Engineer: The target is the copper binding protein CusF from Alphaproteobacteria: MLRIATLLIFLATPLAAHEPGIGPNGGMRVDASPYRVELVPSGTVVNVYVTMDDESAVDTLTMTGTAILLIGGKPVRAPLAPTTPGVLSADTGVEIPADVKGAIQITGADGKTVQAKF

The starting minibinder is: MDAEQEMIMLLIQFLQKVEKTDSPEEKRRLYERVVEQLLEIADENPDAAEVARNFIDFAREQLGL

A model of the two together, with the target as the first chain:
Amino acid sequence: MLRIATLLIFLATPLAAHEPGIGPNGGMRVDASPYRVELVPSGTVVNVYVTMDDESAVDTLTMTGTAILLIGGKPVRAPLAPTTPGVLSADTGVEIPADVKGAIQITGADGKTVQAKF
Amino acid sequence: MDAEQEMIMLLIQFLQKVEKTDSPEEKRRLYERVVEQLLEIADENPDAAEVARNFIDFAREQLGL
């Protein structure tokens, strides 16, 4: 039984995150200690990827959140709900610009709320 | 921080405070405060005045006023 694990060097991981604000999913990624959060619009849906500061996984099923997105000069409130592990999402019903300005507020299982500005 | 980002942060903080109270009187006070803050930003940043008006309308709608 041969092991090939040593050739799968994850050296590209630091390169994928080398620019401030660009996350591994192509969106803007910011610190909201103790989390790192990445805002990824896709059509009318906004996806928020959440990890701990050290990149460890977060159980988003225990979290709640809200996004405020500035679209066409108007605020759009998007209640965020867990969709897949590590992701909170909302369908805003309107097309979201890739460079949308916004903020999120997320509340963890401990009841503490953090805010992130995009 | 630009004027639009400042207004977005005011709005999300307003919503957070409104969520934490059951008092209609407190909700109205919070609305009056955020309107004052948004108008101050609009006065200092005329190019954002239409956005500030949209944010005021949104805040009012969130309270059913």

Analyst: All structures and outcomes here are computed predictions, not measurements.

Engineer: The first mutant carries I8F, I12F, F55A and F58E. Binder Ile8 and Ile12, on helix 1, touch target Ile68 and Ala103; binder Phe55 and Phe58, on helix 3, cover target Pro75. Is it likely to strengthen binding?

Analyst: No, it is predicted to weaken it greatly. No reliable pose emerges. Crowding on helix 1 or lost packing on helix 3 could be responsible.

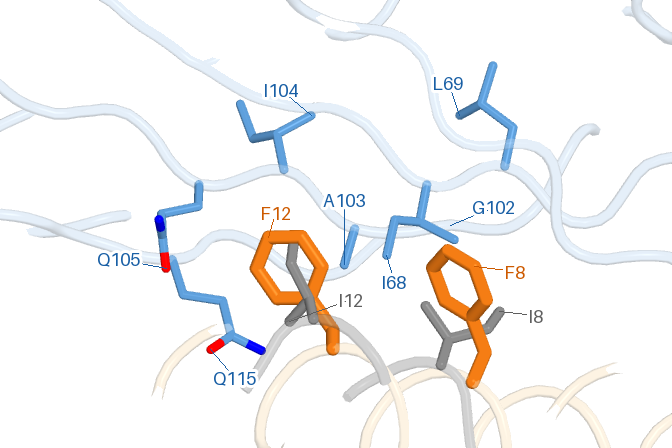
I12F and I8F near target Ile68 and Ala103, with old side chains gray, new ones orange and target residues blue. Here and below, any dashes link polar atoms that lie close in one sampled model; a bond that most other predictions lack is treated as absent in the text.

Engineer: Binder Gln5 touches target Lys117, binder Gln13 grazes target Gln115, binder Asn54 hydrogen-bonds to target Gly73's backbone, and binder Phe58 meets target Pro75 and Arg77. Are Q5E, Q13S, N54F and F58W together deleterious?

Analyst: Yes, severely so in the prediction. The binder's placement becomes uncertain. Phenylalanine cannot supply asparagine's hydrogen bond, which may contribute.

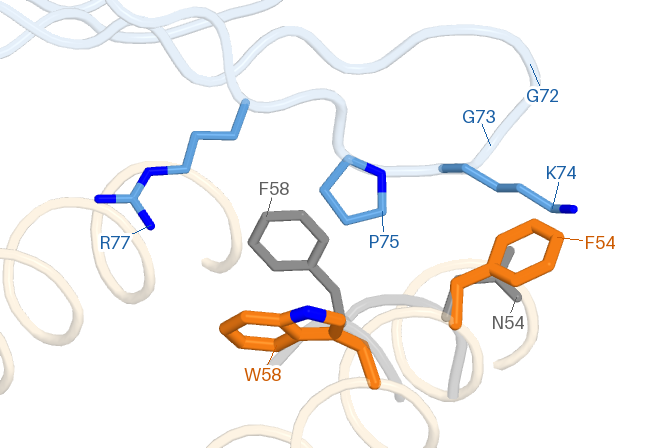
F58W and N54F overlaid on the parent pose, near target Gly73, Pro75 and Arg77.

Engineer: Binder Leu15, on helix 1, rests against target Ile68 and Arg77. Would swapping the parent sequence for the L15Y mutant improve our hit?

Analyst: No, a large predicted setback. Tyrosine keeps those partners, but binder Val51 loses target Gly73, and binder Gln62 loses its hydrogen bond to target Arg77. The ring may displace helix 3.

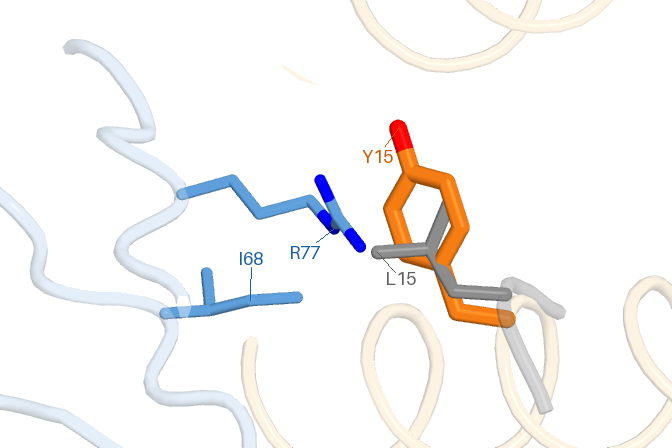
L15Y beside target Ile68 and Arg77.

Engineer: Next come E4D, Q5M, L15Y and F58A. Binder Glu4 touches target Leu70 and forms a salt bridge with target Lys101. Which binds more strongly, mutant or parent?

Analyst: The mutant is predicted stronger and becomes the parent sequence. Binder Asp4 keeps the bridge, Met5 lies against target Lys101 and Lys117, and binder Ala58 only grazes target Pro75. Binder Ile8 loses target Leu70, and binder Gln16 its hydrogen bond to target Gln115. Alanine may make room for the tyrosine, though no replacement earns individual credit.

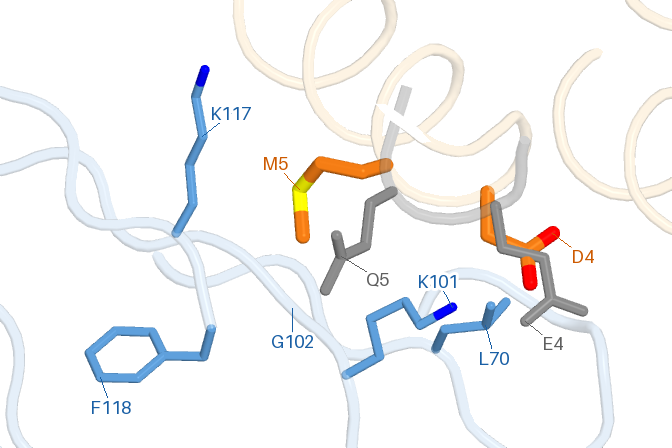
Q5M and E4D near target Leu70, Lys101 and Lys117.

Engineer: Binder Ile12 and Gln16 both touch target Gln105, while binder Leu30 and Tyr31, on helix 2, lack steady contacts. Are I12R, Q16N, L30I and Y31L likely to strengthen binding?

Analyst: No, predicted binding is far weaker. The pose changes, with binder Arg12 near target Lys101 and Lys117. A positive charge probably suits this surface poorly.

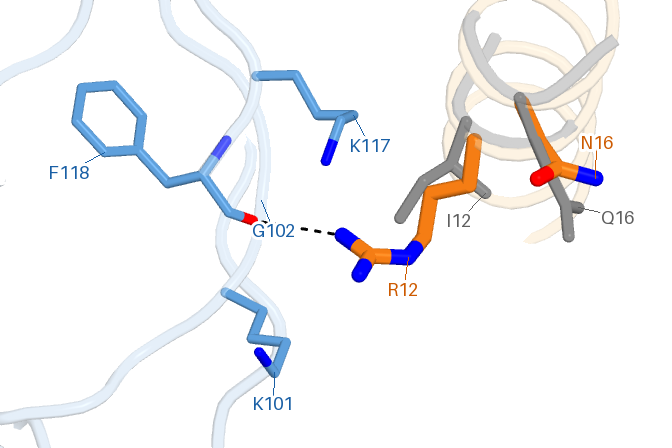
I12R and Q16N near target Lys101 and Lys117, with the old binder overlaid on the new pose.

Engineer: D4E and M5Q restore the starting residues beside the target lysines, I12M changes a contact with target Ile68, Ile104 and Gln105, and D43R lies off the interface. Is the combination deleterious?

Analyst: No, it is predicted neutral. Binder Met12 adds target Ala103 and Gln115, while binder Gln5 loses target Lys101, so gains and losses may cancel.

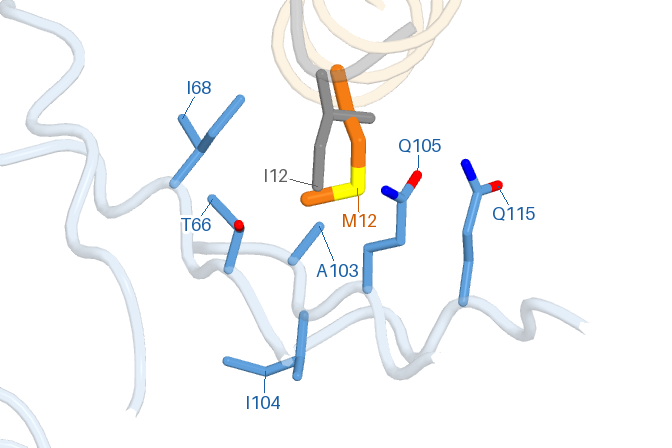
I12M among target Ile68, Ala103, Gln105 and Gln115.

Engineer: Binder Asn45 sits in a loop without steady target contact. Would adopting N45H improve our hit?

Analyst: No, the predicted change is lateral. Histidine also finds no lasting partner, which probably explains it.

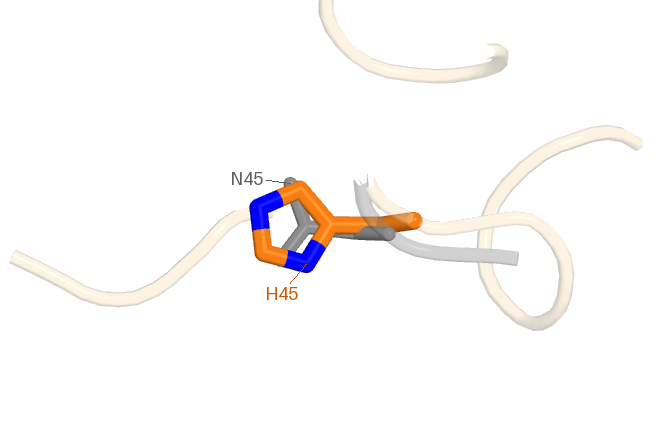
N45H, with no target residue near enough to draw.

Engineer: Binder Ile12 still rests on the target strands at Ile68, Ile104 and Gln105. How does I12M alone rank against the parent sequence?

Analyst: It appears stronger in the prediction and is carried forward. Methionine adds target Ala103, binder Glu19 gains a salt bridge to target Arg77, and binder Asn54 settles against target Gly73. A flexible, unbranched chain may seat the helix better. Its earlier companions apparently masked that benefit.

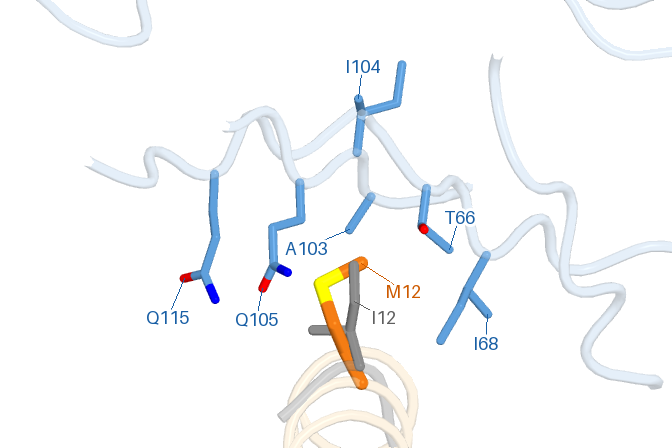
I12M facing target Ile68, Ala103, Ile104 and Gln105.

Engineer: Binder Asp4 pairs with target Lys101; binder Glu6, Val18 and Glu44 have no steady partners. Are D4E, E6Q, V18T and E44R likely to strengthen binding?

Analyst: No, they are expected to be neutral. Glutamate retains the bridge, and binder Met5 regains contact with target Lys101. Either acid seems adequate.

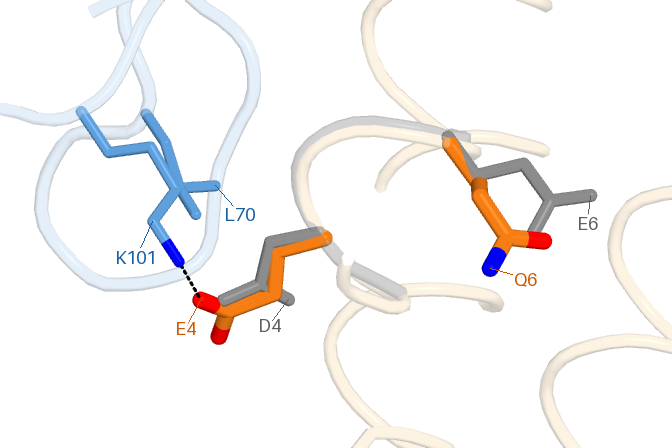
D4E and E6Q with target Leu70 and Lys101.

Engineer: Binder Phe55 covers target Leu70 and Pro75. Is F55M deleterious?

Analyst: No, it is modelled as neutral. Methionine keeps only target Pro75, but binder Val51 picks up target Leu70 and binder Met5 reaches target Lys101, perhaps compensating.

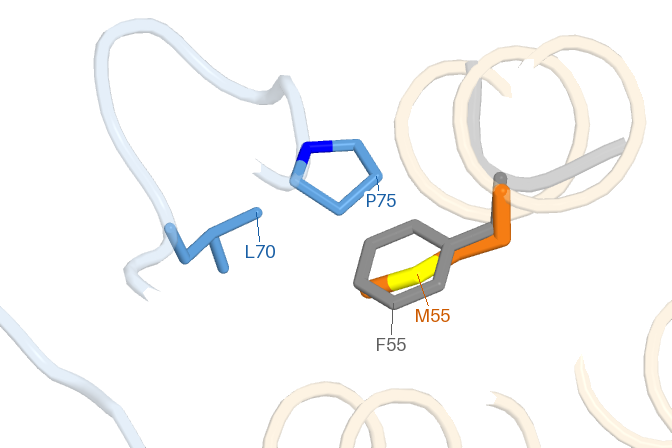
F55M beside target Leu70 and Pro75.

Engineer: Binder Met5 touches target Lys117, while binder Ile8, Leu11 and Met12 surround target Ile68. Would a mutant with M5V, I8T, L11K and M12I improve our hit?

Analyst: No, a major predicted setback, with no dependable pose. Threonine and lysine probably disrupt the hydrophobic cluster, although the replacements cannot be separated here.

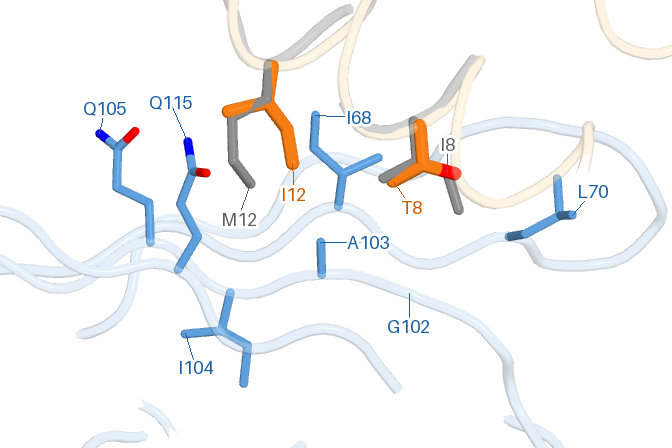
M12I and I8T overlaid on the parent pose, near target Ile68 and Ala103.

Engineer: Binder Ile8 nestles against target Ile68, Lys101, Gly102 and Ala103. Which binds more strongly, I8E or the parent sequence?

Analyst: The parent, by a wide predicted margin. The mutant cannot be placed reliably. Burying a carboxylate likely costs too much, even near a lysine.

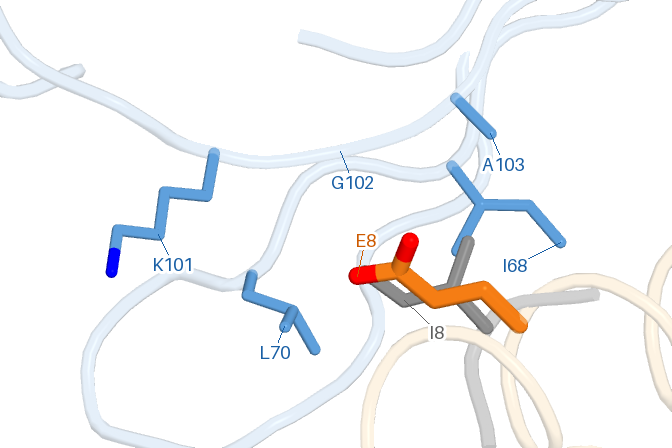
I8E among target Ile68, Lys101, Gly102 and Ala103.

Engineer: Binder Met12 spans target Ile68, Ala103, Ile104 and Gln105. Is M12L likely to strengthen binding?

Analyst: No, it is predicted neutral. Leucine trades target Ile104 for Thr66; binder Met5 gains target Lys101, while binder Asn54 loses its packing against target Gly73. Leucine seems to fill the space comparably.

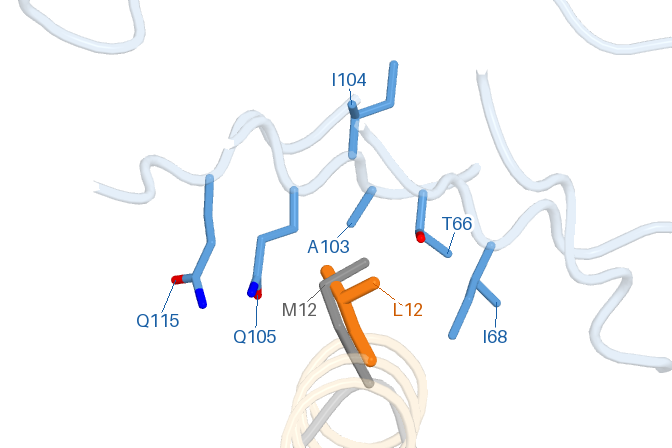
M12L near target Thr66, Ile68, Ala103 and Gln105.

Engineer: Binder Tyr15 leans on target Ile68 and Arg77. Is Y15N deleterious?

Analyst: No, the computed effect is neutral. Asparagine only brushes both, and binder Asn54 again loses its packing against target Gly73. The ring appears dispensable, though the contacts don't explain why.

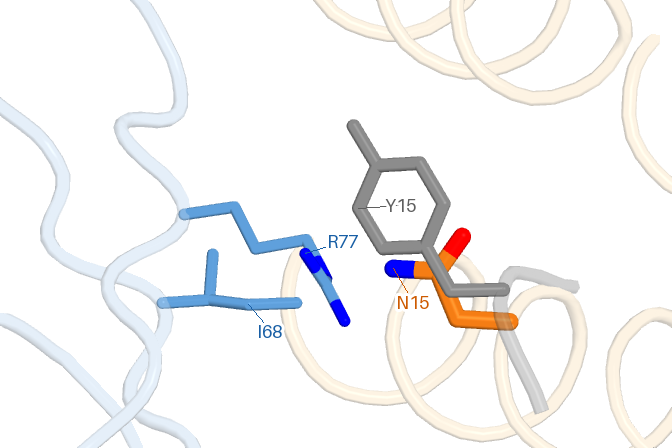
Y15N beside target Ile68 and Arg77.

Engineer: Would Y15K, replacing that same tyrosine against target Ile68 and Arg77, improve our hit?

Analyst: No, a predicted setback. Lysine loses target Ile68 and lies against Arg77. Binder Asn54 loosens too, but it also does with Y15N, so charge repulsion is the likelier cause.

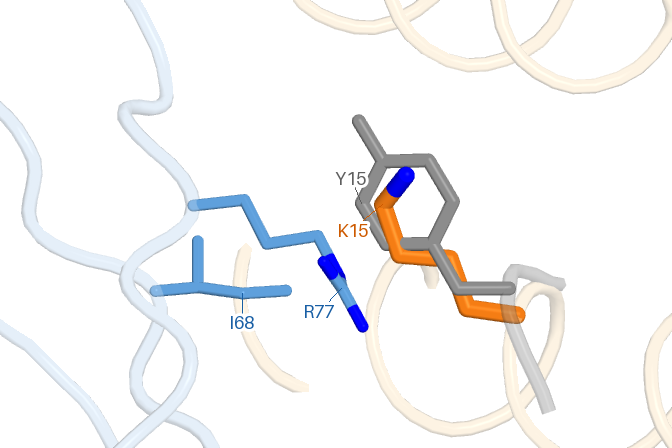
Y15K beside target Ile68 and Arg77.

Engineer: Binder Met9 touches target Gln115 and Lys117, binder Met12 and Gln16 meet target Gln105, and binder Ile41 has no steady contact. How does a mutant with M9L, M12Q, Q16N and I41V rank against the parent sequence?

Analyst: They look equivalent in the prediction. Leucine keeps its partners, asparagine preserves a hydrogen bond to target Gln105, and glutamine retains only target Ile68 and Gln105. Its uncharged, methionine-like shape may suffice.

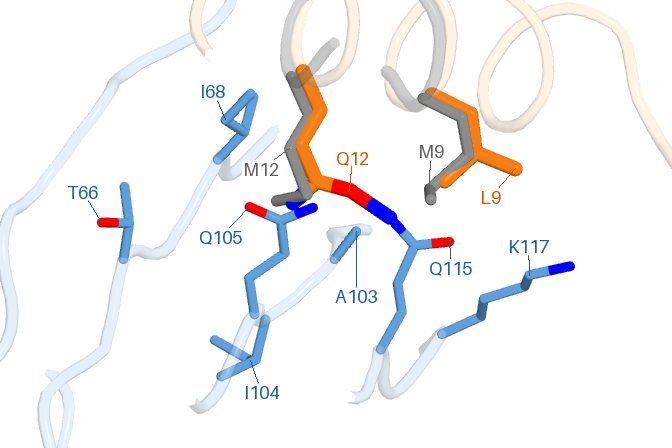
M12Q and M9L near target Ile68, Gln105, Gln115 and Lys117.

Engineer: Binder Asp4 pairs with target Lys101, binder Ile8 and Tyr15 touch target Ile68, and binder Gln16 hydrogen-bonds to target Gln105. Are D4N, I8K, Y15F and Q16Y likely to strengthen binding?

Analyst: No, modelled binding is much weaker, and no trustworthy pose remains. Removing an acid while adding lysine near target Lys101 is a plausible cause.

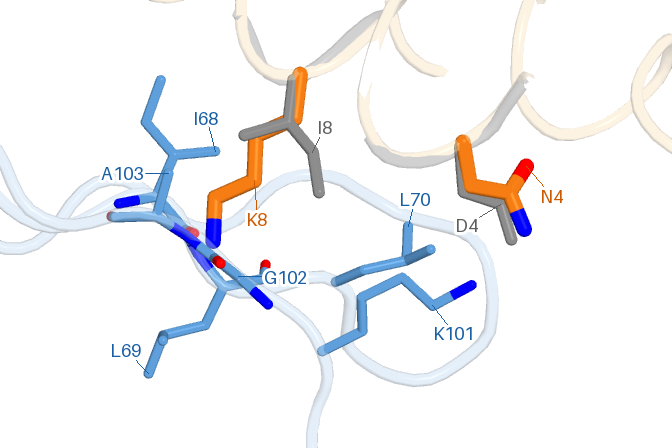
I8K and D4N overlaid on the parent pose, near target Ile68, Leu70 and Lys101.

Engineer: Which design is best overall?

Analyst: The one carrying E4D, Q5M, I12M, L15Y and F58A, with a confident pose and far better predicted binding than the start: MDADMEMIMLLMQFYQKVEKTDSPEEKRRLYERVVEQLLEIADENPDAAEVARNFIDAAREQLGL

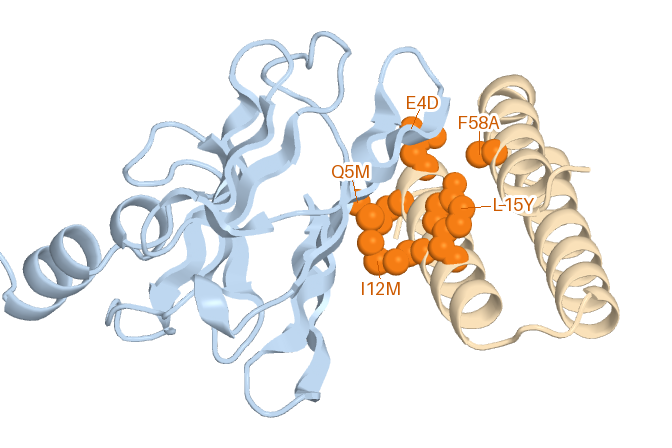
The final complex, with the target pale blue, the binder pale orange and side chains that differ from the start as orange spheres.

Engineer: What does this target want from a binder?

Analyst: The predictions favor a hydrophobic helix face over target Ile68 and Ala103, built from binder Ile8, Leu11 and methionine or leucine at 12, where glutamine is also tolerated in combination. Binder Met5 and Met9 cover target Lys117. Around them, acids at binder positions 2, 4 and 19 pair with target Lys101 and Arg77, and an amide at 16 bonds to target Gln105.

On helix 3, they favor binder Asn54 against target Gly73's backbone and phenylalanine or methionine at 55 over target Pro75. They disfavor charge at binder position 8, positive charge at 15 and probably 12, and tyrosine at 15 unless other changes, perhaps a small residue at 58, accommodate it.